The starting design was a 74-residue helical minibinder that lay against its target, the large ribosomal RNA subunit accumulation protein YceD from Salinisphaera, mainly along its third helix.

Target sequence: MSSGQQLTRQIDYRRRALDKANLGGHLTLSALPRTKEVVVADSGVPVKVSLQLDEDVQRRVVLTGRVQTTLMLACQLCLQPTEETMDVGVAGIVVASDEAAAAVPREWEPILTDGDMLDVHALIDDELLLALPMTVQCDRPECRAAYDTEQQAPEETPAEKKPNPFAALKSLKSDDDASR

Starting binder sequence: QKKFKKFLKKLFKELKEILKGAKNLSRRHARYVKKLLKVLSKPKRYDKKRIILFKKKHEILMKRFKRFRKRRKQ

A model of the two together, with the target as the first chain:
Amino acid sequence: MSSGQQLTRQIDYRRRALDKANLGGHLTLSALPRTKEVVVADSGVPVKVSLQLDEDVQRRVVLTGRVQTTLMLACQLCLQPTEETMDVGVAGIVVASDEAAAAVPREWEPILTDGDMLDVHALIDDELLLALPMTVQCDRPECRAAYDTEQQAPEETPAEKKPNPFAALKSLKSDDDASR
Amino acid sequence: QKKFKKFLKKLFKELKEILKGAKNLSRRHARYVKKLLKVLSKPKRYDKKRIILFKKKHEILMKRFKRFRKRRKQ
């Protein structure tokens, strides 16, 4: 049932905080263009979002939430797509100015917005991008076997002491380090 | 590409500057910046998507770092 609701992009965060709102929904990668740009394929798993808005004792808007999905990233070794399960907590105080952000307690992250509406899609996009690991490694046996062989380098087959295509590619990549 | 190598050099310098400031700010930012610096110090095995991810993380962190510094001064 919850899978049929797409999370609204813009919310009136002050009103939702007064109502102690719980917001839930799903997004596709098309709603998260910066995250979409860095994944290598669409996993088909929707981005499940739950958010809670409330006020603290000083009437600042506190946003908490959870973002769950599976993203496809390139394995750092073999470059083949690999699944990365994301379960990301979101927490912060929504503010509309740099001055208000400066007053946010240090234990909270200011979530800066322009005016009365919060762009939830951009917020989730940011949080997923920050949570994404820079390096991932798949569990494929063929990837692991190739990696173990490379770690034991310079070992190629004994019959291939001359540069092979694999060794030449390594040399070519090193030569591309020329600065001009 | 040569343009990309210039970007990586600039990124490396900016991350080191953030790390100096992050020593005074938070362990979370320092840890994240250290992870990015470690990845940048490795041999060139960065695909296009990973390069874009570097850029996007850096933009978000730099924006937050500048905002965090304003809180310290005020």
């Amino acid at each position: 049932m919850s899978s049929g609701q797409q999370l609204t992009r813009q919310i009136d965060y002050r009103r939702r905080a007064l109502d102690k709102a719980n917001l839930g929904g799903h997004l596709t990668l098309s709603a998260l263009p910066r995250t979409k740009e860095v994944v290598v394929a669409d996993s088909g798993v929707p981005v499940k979002v739950s958010l809670q808005l409330d006020e603290d004792v000083q009437r600042r808007v506190v946003l908490t939430g959870r973002v769950q999905t599976t993203l496809m990233l390139a394995c750092q070794l073999c470059l083949q797509p690999t699944e990365e399960t994301m379960d990301v907590g979101v927490a912060g105080i929504v503010v509309a100015s740099d001055e208000a952000a400066a007053a946010v307690p240090r234990e909270w992250e200011p979530i800066l917005t322009d005016g009365d509406m919060l762009d939830v899609h951009a917020l989730i996009d940011d949080e997923l991008l920050l949570a994404l690991p820079m390096t991932v490694q798949c569990d494929r046996p063929e990837c692991r076997a190739a990696y173990d062989t490379e770690q034991q380098a310079p070992e190629e087959t004994p019959a291939e002491k001359k540069p092979n295509p694999f060794a030449a590619l390594k040399s070519l990549k090193s030569d591309d380090d020329a600065s001009r | 590409q040569k343009k990309f190598k210039k970007f990586l050099k600039k990124l490396f310098k900016e991350l080191k500057e953030i790390l100096k400031g992050a020593k005074n700010l938070s362990r979370r930012h320092a840890r994240y910046v250290k992870k990015l610096l470690k990845v940048l110090s490795k041999p060139k095995r960065y695909d296009k998507k990973r390069i874009i991810l570097f850029k996007k993380k850096h933009e978000i962190l730099m924006k937050r770092f500048k905002r965090f510094r304003k809180r310290r001064k005020q």

All structures and effects of edits were inferred from computational predictions, not measured.

On the binder's third helix, Ile52, Leu53, Ile60 and Leu61 covered a largely nonpolar target surface including Val38, Leu129, Leu130 and Leu132, while binder Arg64 formed salt bridges with target Glu109 and Glu127. The second helix rested on target Leu130 and Met134.

The first step combined R27F in the second helix with R71Y in the third. Arg27 had no stable partner, while Arg71 touched target Ala102 and hydrogen-bonded to the Val104 backbone. After these edits, the binder showed a predicted gain in affinity, and both were kept. Phe27 lay against target Arg106 and Glu107, with a main-chain hydrogen bond to Arg106, and Tyr71 covered target Asp98, Glu99 and Ala102. Either ring may have helped by burying more surface.

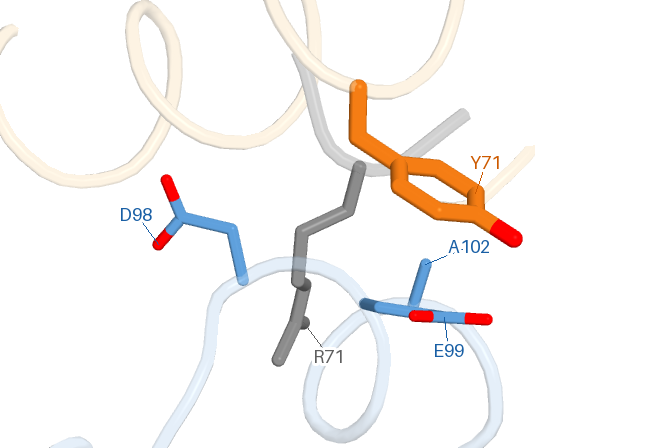
R71Y near target Asp98, Glu99 and Ala102 (blue), with the old side chain (gray) overlaid on the pose of the new (orange). Only one of the repeated predictions is pictured each time, with dashes for its possible hydrogen bonds; the text counts only contacts that most of the models share.

Next came K57V and I60Q in the third helix. Lys57 hydrogen-bonded to the target backbone at Leu129, Leu130 and Leu132, and Ile60 touched target Asp126, Leu129 and Leu130. Checked in silico, the pair looked like a major downgrade and was dropped. The binder could not be placed reliably. Valine cannot supply lysine's hydrogen bonds, and glutamine is a polar neighbor for leucines, so either could have been responsible.

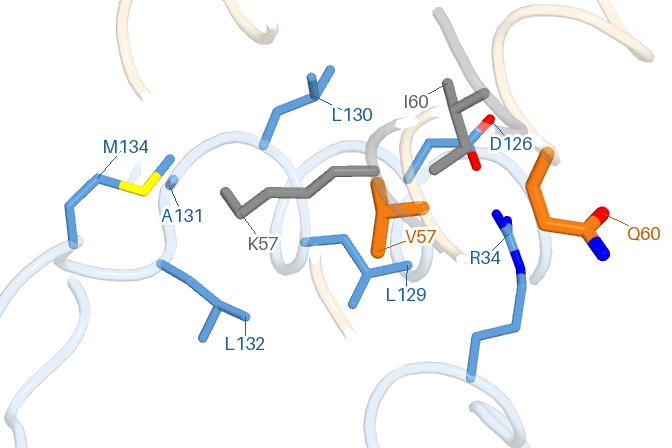
K57V and I60Q with target Asp126, Leu129, Leu130, Leu132 and Met134.

The third step paired H29S in the second helix with F54Y in the third. His29 only grazed target Glu109, and Phe54 rested on target Met134. The variant was expected to bind more tightly and became the running best. Ser29 hydrogen-bonded to Glu109, while Tyr54 kept the packing and added a bond to the Met134 backbone. Both new hydroxyls plausibly helped, though their effects were not separated.

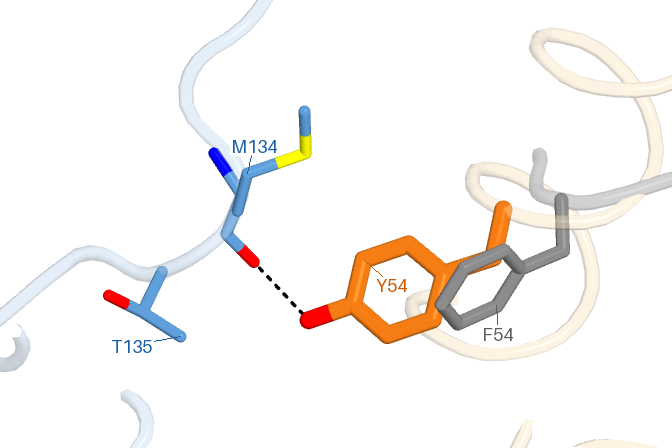
F54Y beside target Met134 and Thr135.

K44R and R45W then changed two loop residues that had no lasting target contact. With them, the modelled complex was about as tight as before, and neither was kept. The binder shifted and Arg44 reached target Thr135, but Trp45 found no partner, suggesting that added bulk offered little here.

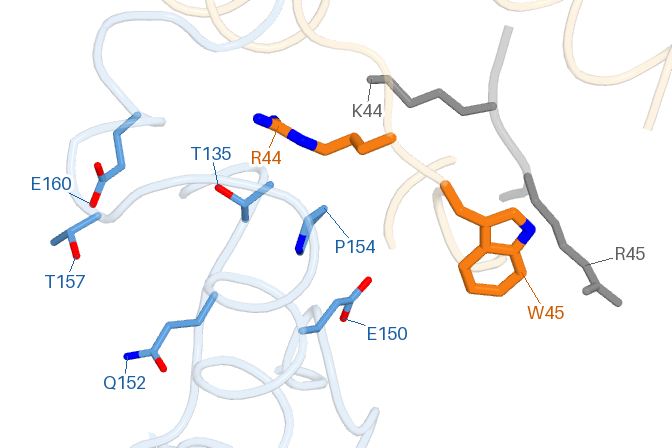
K44R and R45W with target residues including Thr135, Glu150 and Gln152.

The fifth step made K35R in the second helix, where lysine brushed target Met134, and R67F in the third, where arginine touched target Leu112. The pair was computed to be roughly neutral for binding and was set aside. Arg35 stayed marginal, and Phe67 touched target Ala101 as well as Leu112. Apparently a ring served about as well as arginine's long stem.

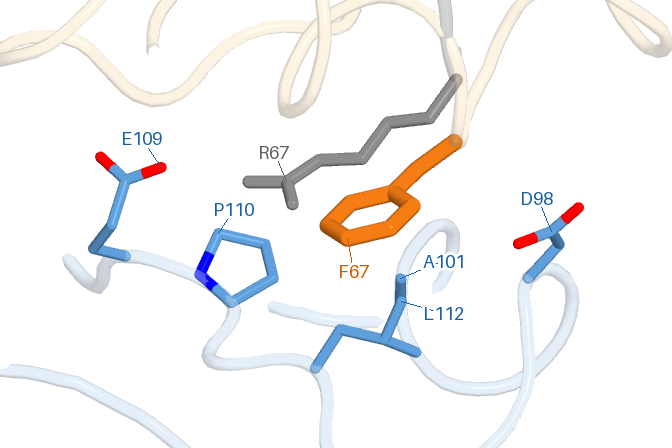
R67F near target Ala101, Pro110 and Leu112.

S29E and P43R followed, replacing the serine bonded to target Glu109 and a loop proline with no regular contact. Afterward, the binder showed a large loss in predicted affinity, and the edits were discarded. Neither new residue held the target, and the binder shifted. Glu29 probably repelled Glu109 where serine had donated a hydrogen bond, although removing proline may also have loosened the loop.

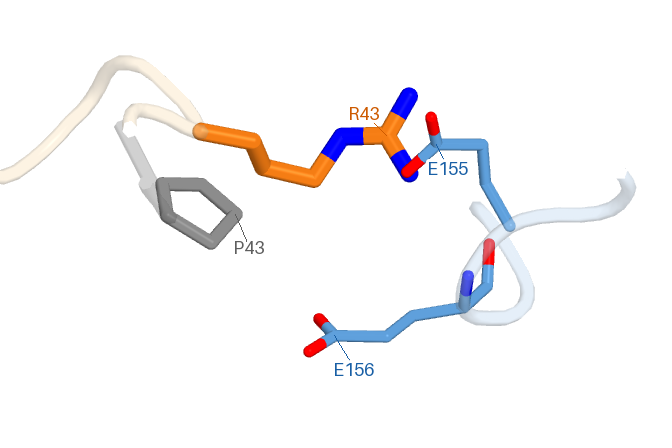
P43R near target Glu155 and Glu156, with the old binder overlaid on the new pose.

The seventh step introduced K49L and K57E in the third helix. Lys49 bonded to the target backbone at Glu37 and Val39, as Lys57 did at Leu129, Leu130 and Leu132. In silico this looked like a severe downgrade, and it was rejected. No dependable arrangement of the complex emerged. Backbone carbonyls welcome lysine's positive, hydrogen-donating tip, which neither replacement offers. Both variants lacking Lys57 thus fared badly, though each carried a second edit.

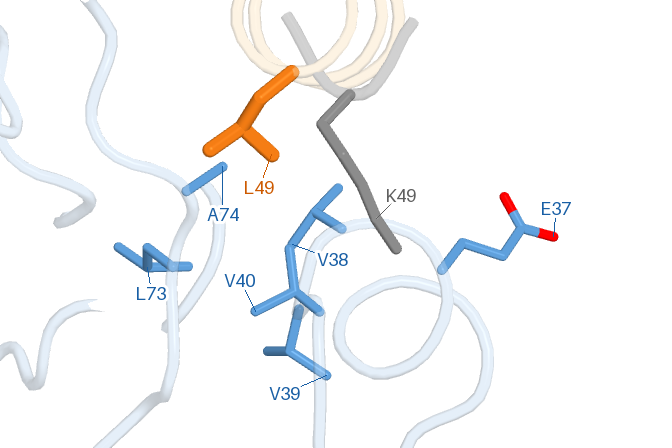
K49L beside target Glu37, Val38, Val39 and Val40.

D47R and L61V altered a loop aspartate touching target Leu79 and a third-helix leucine touching target Leu130. This variant was expected to bind far less tightly than the running best and was dropped. Arg47 still met Leu79, but Val61 hardly reached Leu130, and binder Lys57 lost its packing there too. Valine may have been too short, or arginine may have crowded more positive charge into an already basic region of the binder.

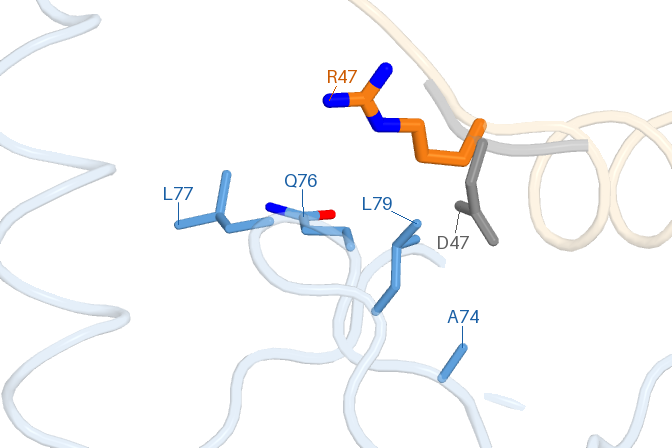
D47R near target Gln76, Leu77 and Leu79.

The ninth step placed L25M and S26G in the loop before the second helix. Leu25 made a backbone hydrogen bond with target Arg106, and Ser26 hydrogen-bonded to target Glu109. With these edits the predicted complex was weaker, so they were not kept. Met25 preserved the backbone bond, but Gly26 only skimmed the target. The missing hydroxyl or glycine's flexibility seemed the likelier cause.

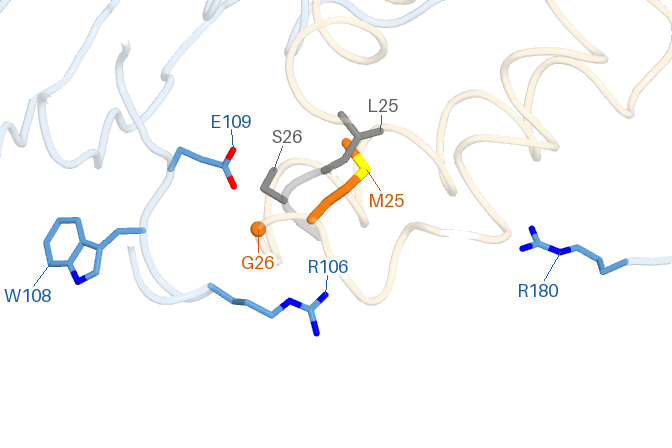
L25M and S26G with target Arg106, Trp108 and Glu109.

L25Y and R72Q changed that same leucine and a third-helix arginine without a consistent partner. They were predicted to be about neutral for binding and were left behind. Tyr25 retained the bond to target Arg106, and Gln72 stayed free. A bond made through the backbone presumably cared little which side chain was attached.

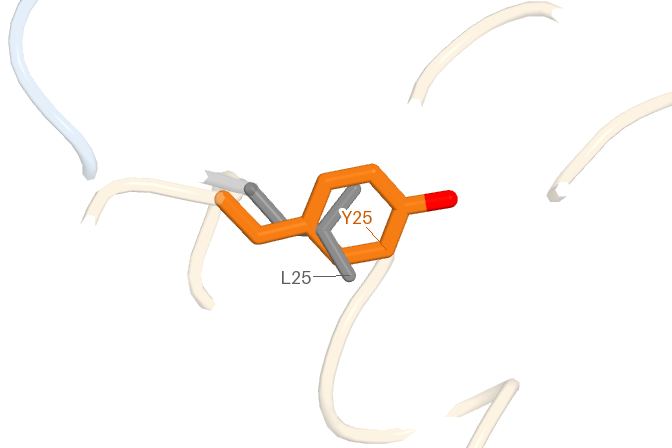
L25Y, with no target residue near enough to draw.

The eleventh step combined R31Y, at a second-helix position with no stable contact, and R50Q in the third helix. Arg50 bonded to the target backbone at Ala74 and Met134 and touched Gln76. The edited binder showed near parity in computed affinity with the running best, which stayed in place. Tyr31 found no partner and Gln50 kept only the Met134 bond, suggesting that arginine's other contacts were dispensable.

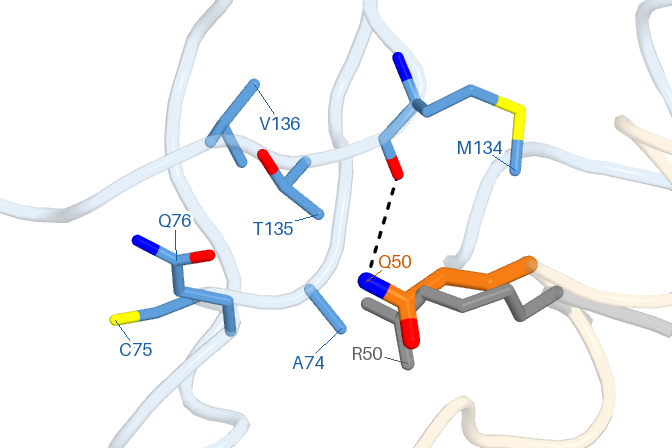
R50Q near target Ala74, Gln76 and Met134.

L25F and Y71F revisited the leucine bonded to target Arg106 and the tyrosine on target Asp98, Glu99 and Ala102. Checked in silico, they looked like a wash and were not adopted. Both phenylalanines preserved those contacts, so the hydroxyl of Tyr71 probably contributed little.

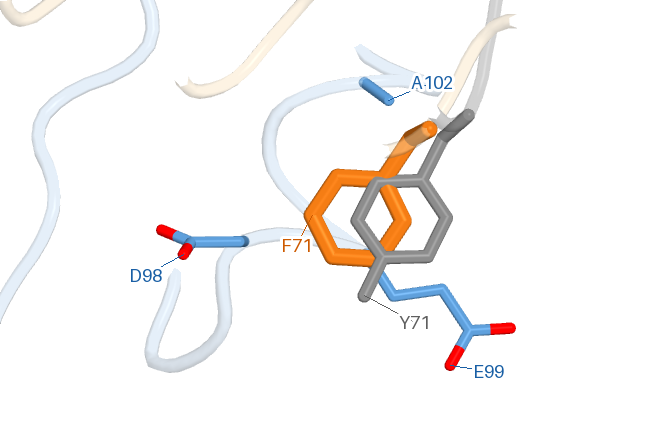
Y71F beside target Asp98, Glu99 and Ala102.

The thirteenth step made S26I and Y32R. Ser26 bonded to target Glu109, while Tyr32, in the second helix, covered target Leu130 and Ala131. The variant was expected to bind much less tightly and was discarded. Ile26 touched Glu109 without the hydrogen bond, and Arg32 kept Leu130 but traded Ala131 for a salt bridge with target Glu127. Binder Ala22, Leu25 and Phe27 all lost their backbone bonds to target Arg106, a disruption that likely outweighed the new charge pair.

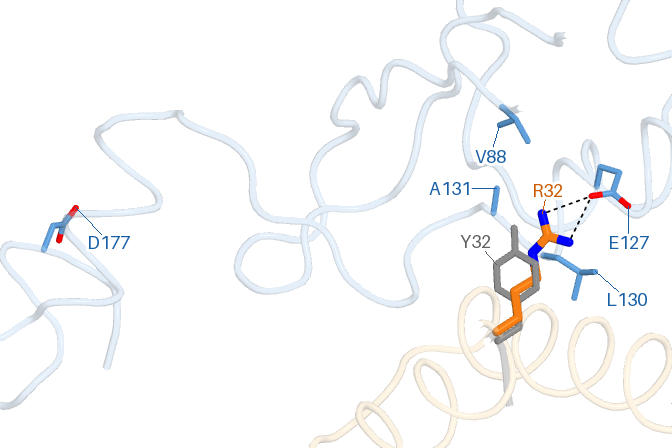
Y32R near target Glu127, Leu130 and Ala131.

A22M and F68I changed a first-helix alanine with a backbone bond to target Arg106 and a third-helix phenylalanine on target Ala101, Ala102 and Pro110. The modelled complex was essentially no different in strength, and neither edit was retained. Met22 kept the bond, while Ile68 touched only Ala102, implying that the ring's wider reach was not essential.

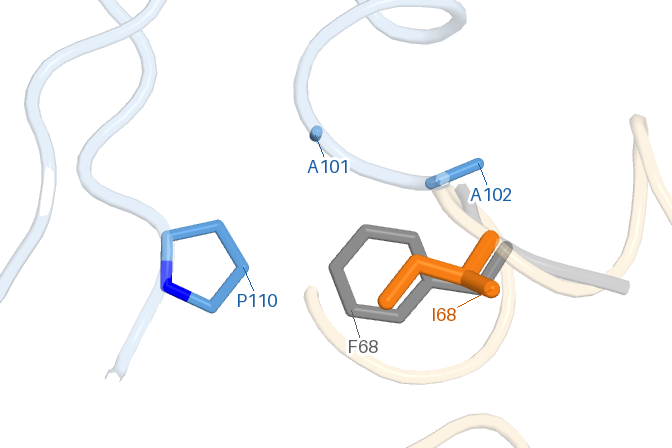
F68I beside target Ala101, Ala102 and Pro110.

The fifteenth step paired R45D, at a loop position without lasting contact, with K56Y in the third helix. Lys56 lay against target Arg34, Glu37, Val38 and Leu129, forming a salt bridge with Glu37. The pair was predicted to be favorable for binding and was kept. Tyr56 held the same neighbors and hydrogen-bonded to Glu37, and binder Leu53 gained contact with target Leu129. The ring probably filled this site more fully, though Asp45, still without a partner, may have helped by easing the binder's excess positive charge.

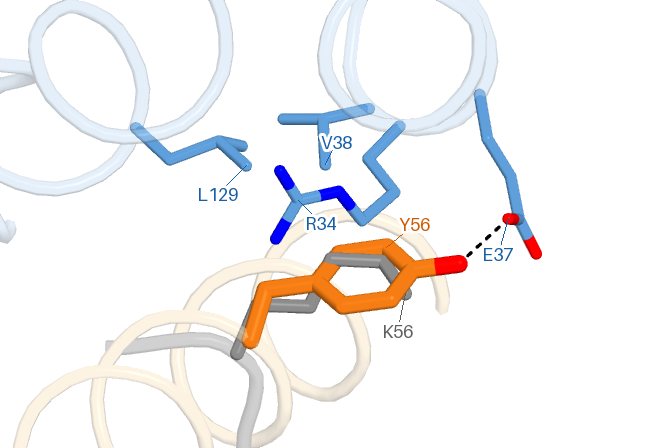
K56Y among target Arg34, Glu37, Val38 and Leu129.

The best design overall carried R27F, H29S, R45D, F54Y, K56Y and R71Y. Its interface was confidently modelled, and its predicted binding was far better than the starting design's.

Final binder sequence: QKKFKKFLKKLFKELKEILKGAKNLSFRSARYVKKLLKVLSKPKDYDKKRIILYKYKHEILMKRFKRFRKYRKQ

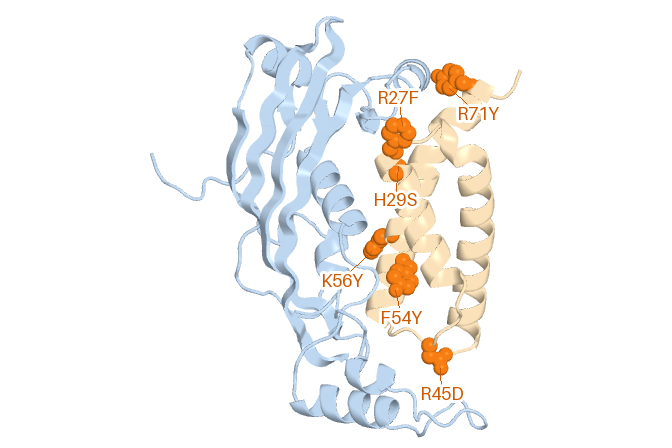
The final complex, with the target pale blue, the binder pale orange and the changed side chains as orange spheres.

Against this target, the predictions favored a third helix combining nonpolar packing with hydrogen bonds to the target backbone. Binder Leu53, Ile60 and Leu61, joined by Tyr32, covered the patch around target Leu129 and Leu130, while binder Lys49, Tyr54 and Lys57 supplied the bonds. They also favored small hydroxyl side chains at binder positions 26 and 29, facing target Glu109, and aromatic rings at 27, 56 and 71. Binder positions 25, 50, 67 and 68 tolerated alternatives. Because edits came in pairs, these assignments remained inferences, but the predictions argued against replacing Lys57, shortening Leu61, making positions 32 or 60 more polar, and facing target Glu109 with an acid or a residue lacking a side-chain hydrogen-bond donor.